Scientist: Which surface does this nanobody cover on its target, a DUF5655 domain-containing protein from Spirochaetia?

The target sequence is: MDIQTFFASFPESYKIYLVVNEVIDALGPSVVQITTSQIRYTASHHFAYLWIPGRYQKGRVAPLVLSIPLPYVDATVEWKEVVEVSPKVFMHHKELWTSSDLDHRLVHILRSSYAQ

The starting nanobody is: QVQLVESGGGLVQAGGSLRLSCTASGRTFSLYAMAWFRQAPGKERDRVSAISSDGGSTWYHDSVKGRFTISRDNAKNTVYLQMNSLKPEDTAVYYCAASLSFRYLLDDFVTYWGQGTQVTVSS

The two are predicted to dock like this:
């Protein structure tokens, strides 16, 4: 699947994605995999996921979610939800209503995940 | 720590019905949101339906709304998928999945997967 197909019905999500993807590219080399459900970024491990909640949820939902796995629970960012998905892997979900929601604290956590 | 075992798959004529069951081992079933995923030949695995840990919230893919019903019985550690008005396009391996998050129950965020049960719908 390509990026155009992934965002075909979600133009607001695409606008935010462009900013987030640029920030992720700046972290360093990574491999991008695009599936029906998500965009997955991989370096030494899977360090970031982008996905469209409106594809799976009804009502007023954010255009895009950034999900970041960490070996600990972060308390510095206001996460929508933090879930242990396997032993010592905590998935941190941040709603992105606009690209400004990708602030310096969120970028710091994203860089921390990248460096893991 | 949790094993999921699906049953109830098989061969059925178009227009028919099947009921899938997924039984979990372990004492923590009631903590988990549950989902059914399916994978047709040559396709990605995709979420069909989901149900919250207490059964109070459900979600259905548009392709199955009105035909499929998800339910759970926490006393029996079992989640069900009642599939009515089956179509050849529903042919797939169906997988039971568990996660602590109903909101974000996507493939890579699933904690436990079942082995899958084949559903084949003939025309």
């Amino acid at each position: 699947m390509d990026i155009q197909t992934f965002f075909a019905s979600f133009p607001e999500s695409y606008k935010i994605y462009l900013v987030v993807n640029e920030v992720i590219d700046a972290l360093g080399p990574s491999v991008v995999q695009i599936t029906t459900s998500q965009i997955r970024y991989t370096a030494s491990h899977h360090f970031a996921y982008l996905w469209i909640p409106g594809r799976y949820q009804k009502g007023r939902v954010a255009p895009l979610v950034l999900s970041i796995p960490l070996p600990y629970v972060d308390a510095t960012v206001e996460w929508k939800e933090v879930v242990e998905v396997s032993p010592k892997v905590f998935m941190h979900h941040k709603e992105l209503w606009t690209s400004s929601d990708l602030d310096h604290r969120l970028v710091h956590i994203l860089r921390s995940s990248y460096a893991q | 720590q949790v094993q999921l075992v699906e049953s109830g798959g098989g061969l059925v004529q178009a227009g028919g019905s099947l009921r899938l069951s997924c039984t979990a081992s372990g004492r923590t079933f009631s903590l988990y949101a549950m989902a059914w995923f399916r994978q047709a030949p040559g396709k990605e695995r995709d979420r069909v339906s989901a149900i919250s840990s207490d059964g109070g919230s459900t979600w259905y893919h548009d392709s199955v709304k009105g035909r499929f019903t998800i339910s759970r019985d926490n006393a029996k550690n079992t989640v069900y998928l009642q599939m009515n008005s089956l179509k050849p396009e529903d042919t797939a391996v169906y997988y039971c999945a568990a996660s602590l998050s109903f909101r974000y129950l996507l493939d890579d965020f699933v904690t436990y997967w079942g082995q899958g049960t084949q559903v084949t719908v003939s025309s």

Colleague: Mostly a face of strands, edged by loops and a helix. Numbering is sequential along each chain, and all mutations are in the binder. Both structures and outcomes are computational predictions about the interface, not measurements.

Scientist: In CDR3, Y104 rests against target W51, K80, E81 and H93. Is Y104E predicted to engage the target more strongly?

Colleague: No, far less strongly, with no reliable pose. The new negative charge may clash with target E81.

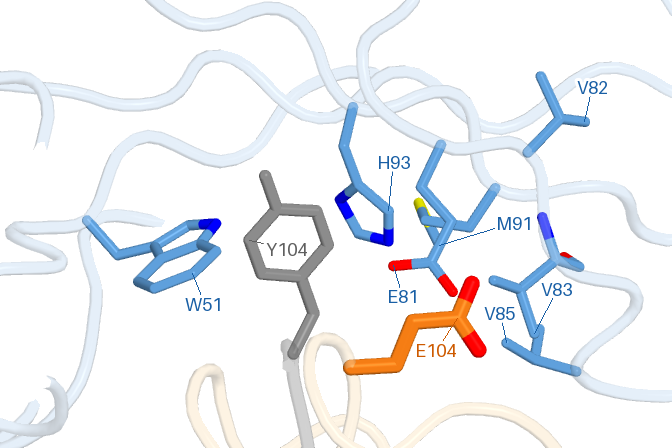
Y104E overlaid on the earlier pose near target W51, E81 and H93, with the old side chain gray, the new orange and target residues blue. Only one of the repeated predictions is pictured each time, with dashes for its possible hydrogen bonds; a bond that most other predictions lack is treated as absent in the text.

Scientist: R103, in CDR3, lies against the similarly charged target K80, and its backbone hydrogen-bonds to target Q57. Should R103G improve or worsen predicted binding?

Colleague: Worsen it greatly, leaving the placement uncertain. Glycine removes the side-chain packing and may loosen the loop.

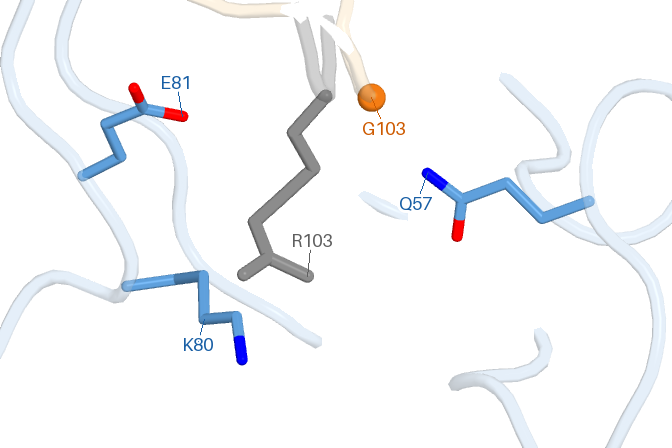
R103G with target Q57, K80 and E81.

Scientist: D107, also in CDR3, has no stable target contact. Does D107E weaken or strengthen predicted binding?

Colleague: Neither, so the starting design remains the current lead. Glutamate keeps the charge and finds no steady partner either, though binder R47 loses its hydrogen bond to target Y56's backbone.

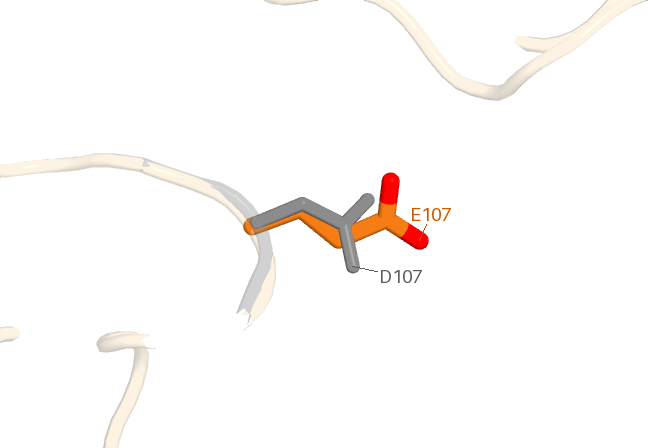
D107E, with no target residue near enough to draw.

Scientist: CDR3's F109 nestles among target Y49, W51, S67, M91 and H93. Would ordering F109V give me a better binder?

Colleague: No, a much worse one is predicted, without a dependable pose. Valine probably cannot fill the ring's space.

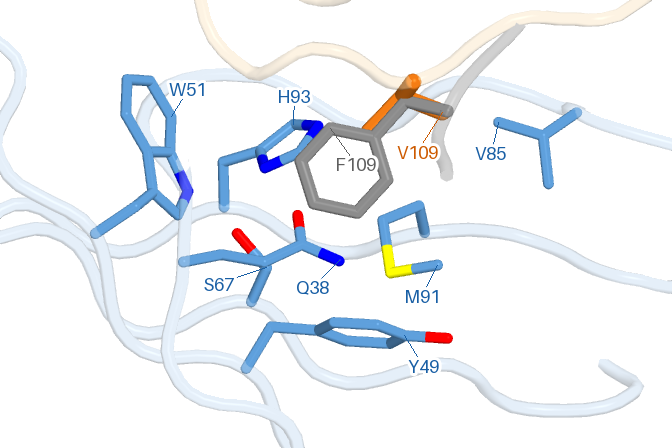
F109V overlaid on the earlier pose near target Y49, W51, M91 and H93.

Scientist: L106, in CDR3, leans on target W51 and Y56. Will L106E make the binder hold more tightly?

Colleague: No, far less tightly in the prediction, which settles on no clear arrangement. Burying a carboxylate against those aromatic rings is likely costly.

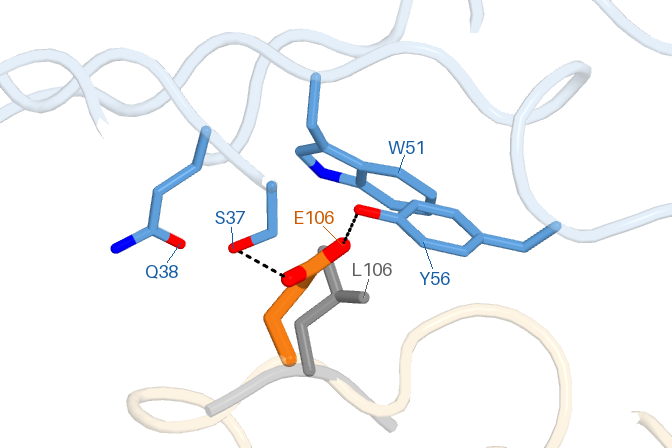
L106E with target W51 and Y56.

Scientist: Back to Y104, against target W51, K80, E81 and H93. Does Y104N improve or worsen predicted binding?

Colleague: It looks neutral, so tyrosine stays. Asparagine still touches W51 and H93 and hydrogen-bonds to K80 and E81, which may offset losing the ring.

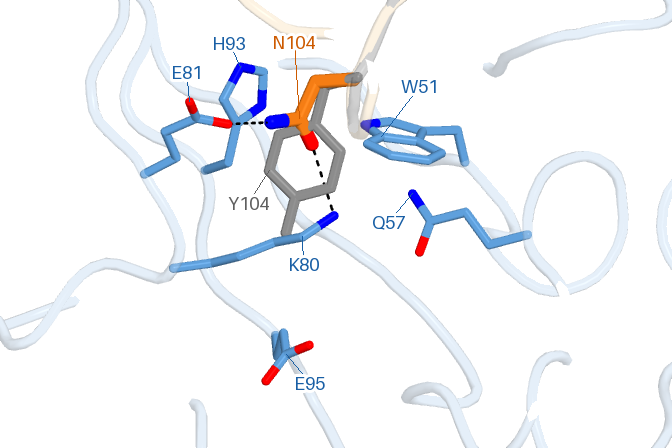
Y104N with target W51, K80, E81 and H93.

Scientist: Does R103F, replacing the arginine beside target Q57 and K80, weaken or strengthen modelled binding?

Colleague: It weakens it sharply, and no trustworthy pose emerges. A rigid, nonpolar ring may suit this polar edge poorly, despite removing the like charge near K80.

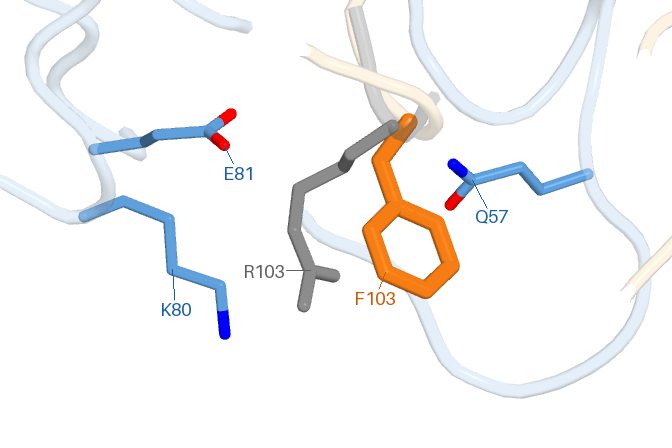
R103F with target Q57, K80 and E81.

Scientist: Take R103K at that same site, plus T111V in CDR3, where threonine touches target V85 and hydrogen-bonds to its backbone. Would that be a better binder?

Colleague: No, a far worse one by prediction, with its position unresolved. Valine lacks threonine's hydroxyl and lysine offers fewer hydrogen bonds than arginine, but neither can be blamed separately.

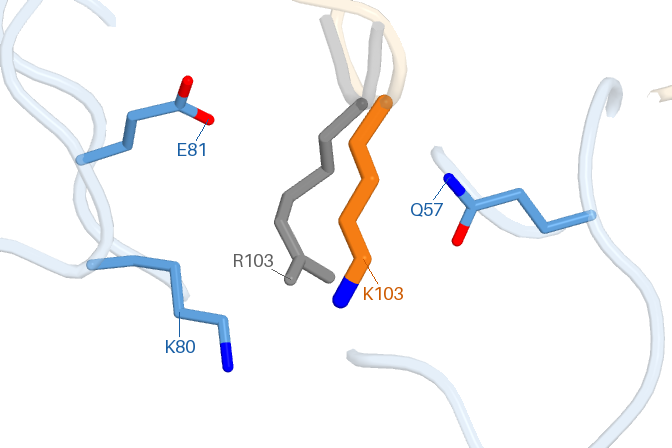
R103K with target Q57, K80 and E81.

Scientist: L106 sits on target W51 and Y56. Is L106I expected to engage the target more strongly?

Colleague: Yes, and it becomes the current lead. Isoleucine touches the same rings, and binder D46 gains a hydrogen bond to target Y56. Its different branching may fit better, though the contacts don't establish that.

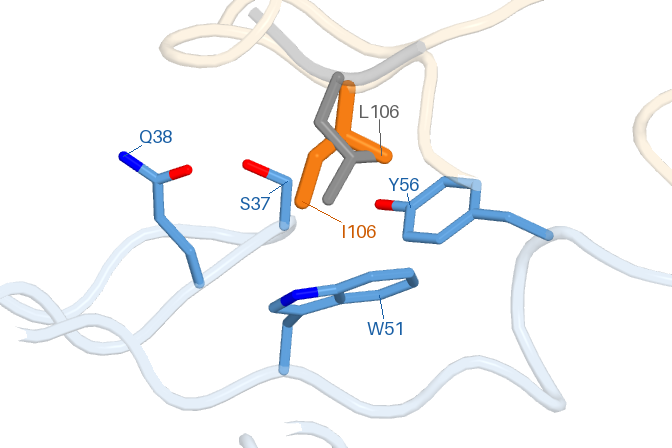
L106I with target W51 and Y56.

Scientist: Here Y104 touches target W51, V65, K80, E81 and H93. Can you tell me whether Y104S improves or worsens binding?

Colleague: It improves predicted binding and joins L106I in the current lead. Serine stays against W51 and H93 and hydrogen-bonds to E81 and H93. Binder D108 gains a backbone bond to target Q38, while D46's bond goes. A small hydroxyl seems well matched to these polar neighbors.

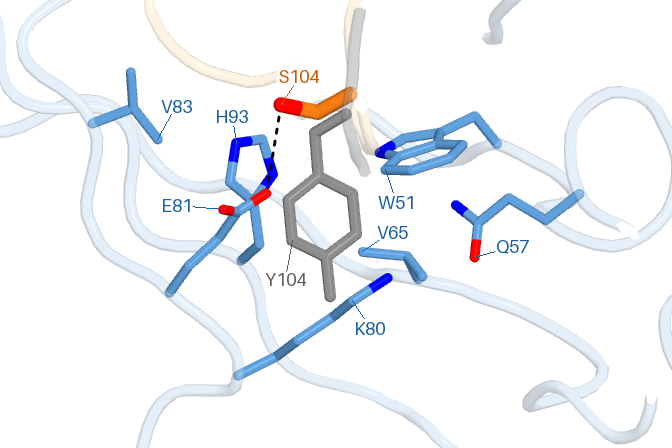
Y104S with target W51, E81 and H93.

Scientist: Does S104V, replacing that serine between target W51, E81 and H93, weaken or strengthen predicted binding?

Colleague: It weakens it greatly. Valine touches W51 and H93 but loses both hydrogen bonds. Binder S101, D108 and T111 also lose contacts, so the branched, nonpolar side chain may unseat the loop.

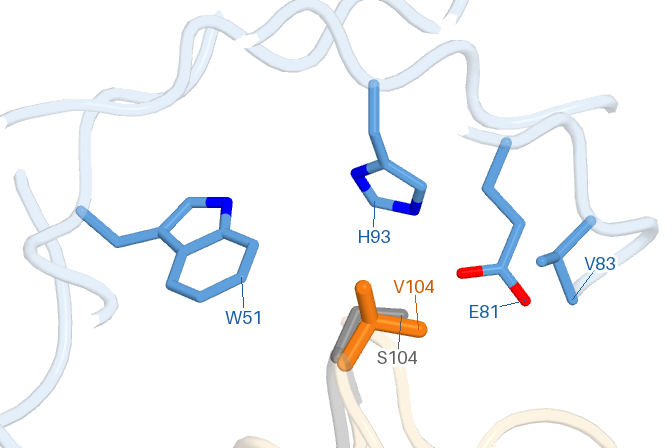
S104V with target W51, E81 and H93.

Scientist: F109 still occupies its site among target Y49, W51, S67, M91 and H93. Would F109I be worth ordering?

Colleague: No, it is predicted to be far worse, with no convincing pose. Hydrophobicity alone seems insufficient without the broad, flat ring.

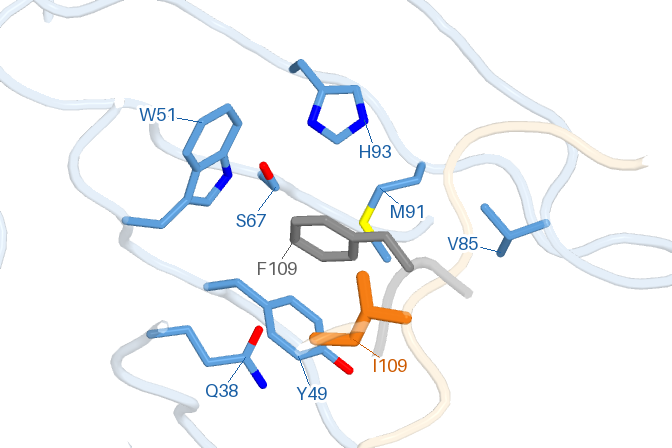
F109I with target Y49, W51, M91 and H93.

Scientist: D108, in CDR3, touches and hydrogen-bonds to target Q38 and Y49, and forms a salt bridge with target R40. Is D108L expected to bind more strongly?

Colleague: No, much less strongly, and the docking becomes uncertain. Leucine is similarly branched but probably leaves those polar partners unsatisfied.

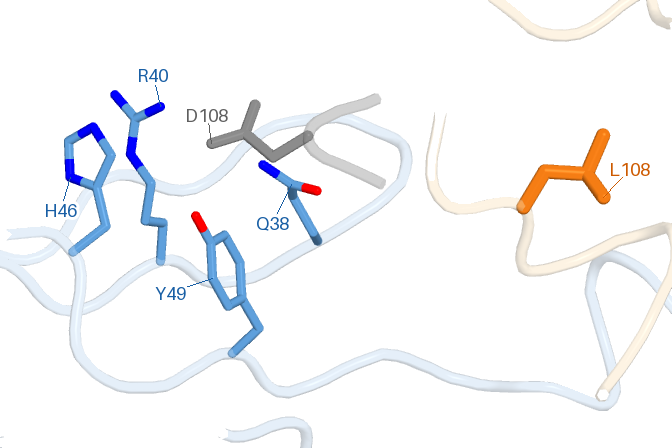
D108L overlaid on the earlier pose near target Q38, R40 and Y49.

Scientist: Does F109D, replacing the ring against target Y49, W51, S67, M91 and H93, improve or worsen predicted binding?

Colleague: It worsens it severely, with no credible placement. Aspartate would give up packing and put charge in a largely nonpolar site.

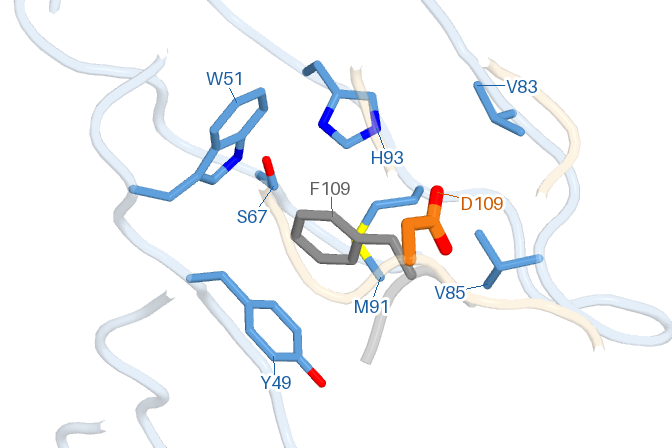
F109D overlaid on the earlier pose near target Y49, W51, M91 and H93.

Scientist: I106 now touches target S37, W51 and Y56. Does I106V weaken or strengthen modelled binding?

Colleague: It weakens it. Valine keeps those neighbors and adds target Q38, while binder S104 trades its hydrogen bond to target H93 for one to K80. One carbon fewer may mean a looser fit.

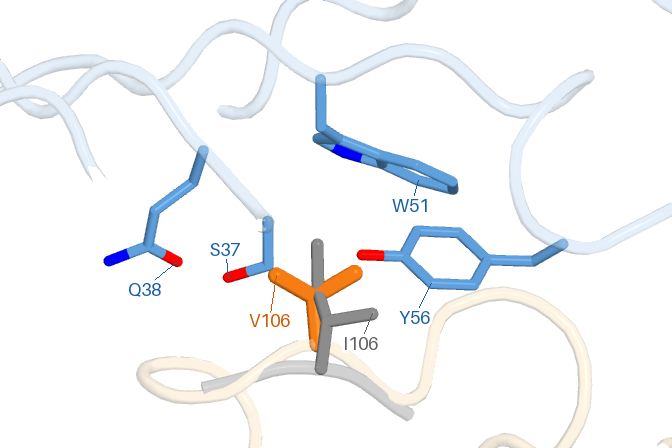
I106V with target S37, Q38, W51 and Y56.

Scientist: This step pairs G56S, at a CDR2 position without steady target contact, with D108N, replacing the partner of target Q38, R40 and Y49. Would ordering it give me a better binder?

Colleague: Yes, by prediction, and both enter the current lead. S56 makes no steady contact either. N108 keeps the Q38 hydrogen bonds and the packing, but loses the salt bridge and the Y49 bond. Binder I106 shifts from target S37 to Q38, binder W59 loses its bond to target Y56, and binder K65 no longer sits near the like-charged target K58. Position 108 seems to need polarity more than charge, but neither mutation can be credited alone.

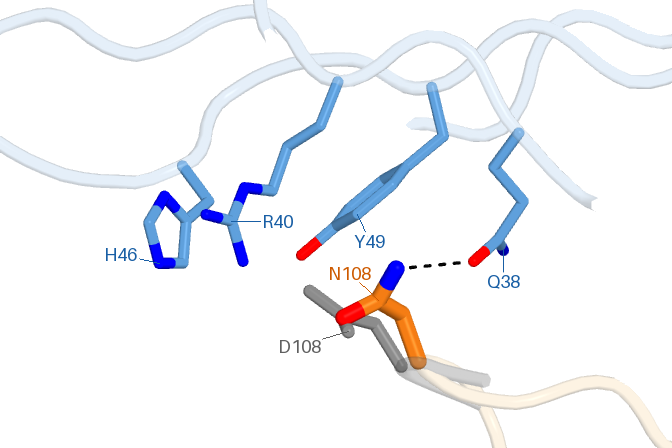
D108N with target Q38, R40 and Y49.

Scientist: Now R103K, beside target Q57 and K80, with S104F, where serine touches target W51 and hydrogen-bonds to target E81 and H93. Is stronger engagement predicted?

Colleague: No, weaker. Lysine keeps the backbone bond to Q57 and forms a salt bridge with target E95. Phenylalanine touches W51, K80, E81 and H93 without serine's hydrogen bonds. Losing those may outweigh the gains, though either mutation could be responsible.

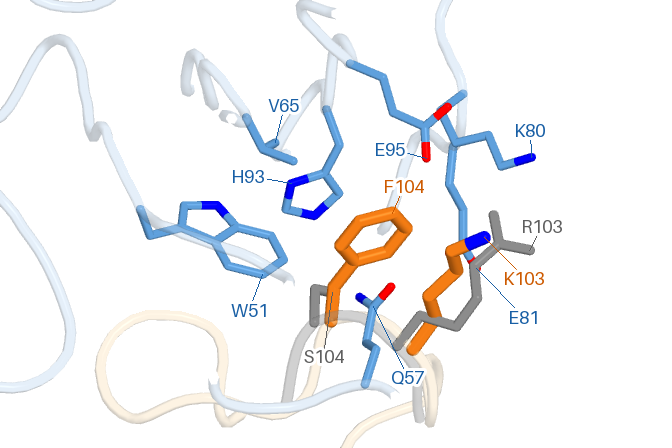
R103K and S104F with target W51, Q57, K80, E81, H93 and E95.

Scientist: CDR3's S101 hydrogen-bonds to target E81 and touches target V83, while F109 sits among target Y49, W51, S67, M91 and H93. Does S101A with F109V improve or worsen predicted binding?

Colleague: It worsens it drastically, leaving no reliable pose. F109V alone already did that, so this says little about losing serine's hydroxyl.

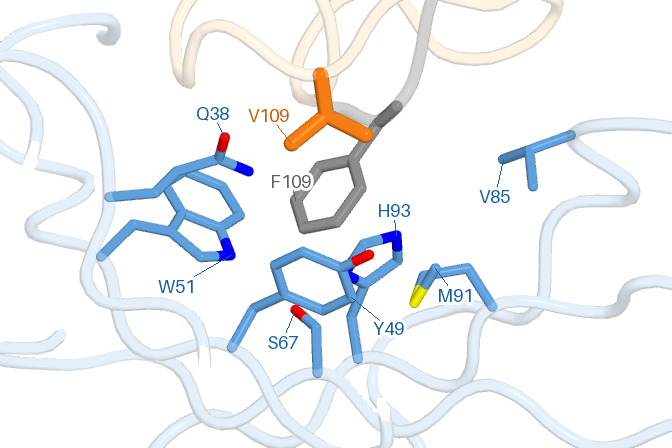
F109V overlaid on the earlier pose near target Y49, W51, M91 and H93.

Scientist: In CDR2, T58's backbone hydrogen-bonds to target K58, and in CDR3, L100 just grazes target V83 and E84. Does T58D with L100K weaken or strengthen predicted binding?

Colleague: It strengthens it, and both are kept. D58 retains the backbone bond and adds a salt bridge with target K58, while K100 only brushes V83. Binder R103 gains another hydrogen bond to target Q57 and a salt bridge with target E95, though binder S104 loses its bond to target E81. The new charge pairs plausibly help, but the two mutations aren't separated.

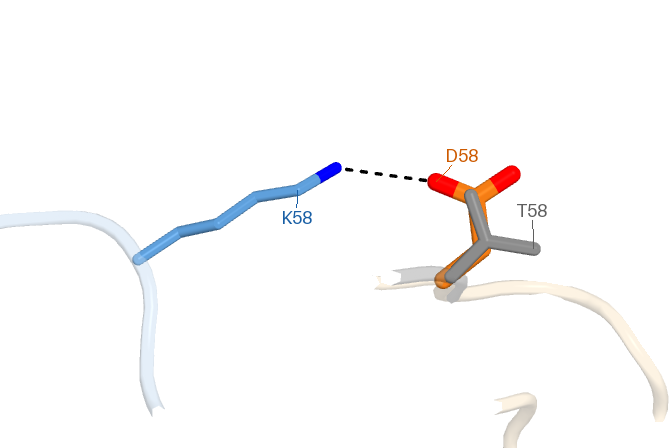
T58D with target K58.

Scientist: Which design is best overall?

Colleague: That one, carrying G56S, T58D, L100K, Y104S, L106I and D108N. It is predicted to bind far better than the start, with a confidently modelled interface.

Its sequence is: QVQLVESGGGLVQAGGSLRLSCTASGRTFSLYAMAWFRQAPGKERDRVSAISSDGSSDWYHDSVKGRFTISRDNAKNTVYLQMNSLKPEDTAVYYCAASKSFRSLIDNFVTYWGQGTQVTVSS

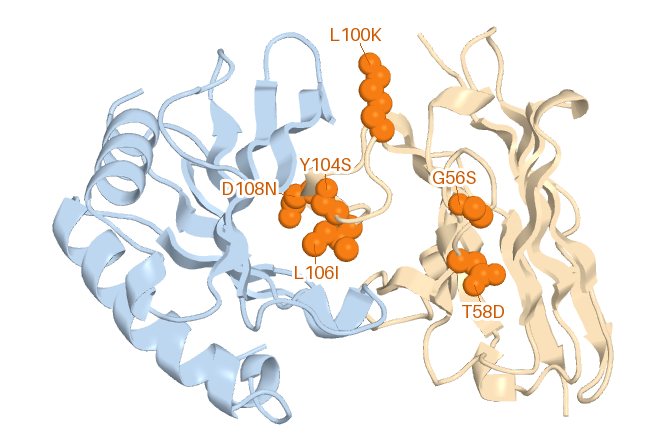
The final complex, target pale blue and binder pale orange, with side chains that differ from the start as orange spheres.

Scientist: So what does this target want from a binder?

Colleague: The predictions favor a nonpolar center in CDR3: phenylalanine at 109 among target Y49, W51, M91 and H93, and isoleucine at 106 against target W51 and Y56. Around that they favor polar groups: serine at binder 104 by target H93, asparagine or aspartate at 108 by target Q38, and arginine at 103 by target Q57 and E95. Aspartate at binder 58 complements target K58, though it appears only in a double mutation. Binder E44, R47, S101 and T111 keep their hydrogen bonds around the rim. The predictions argue against smaller side chains at 109, glutamate or valine at 104 or 106, leucine at 108, and glycine or phenylalanine at 103.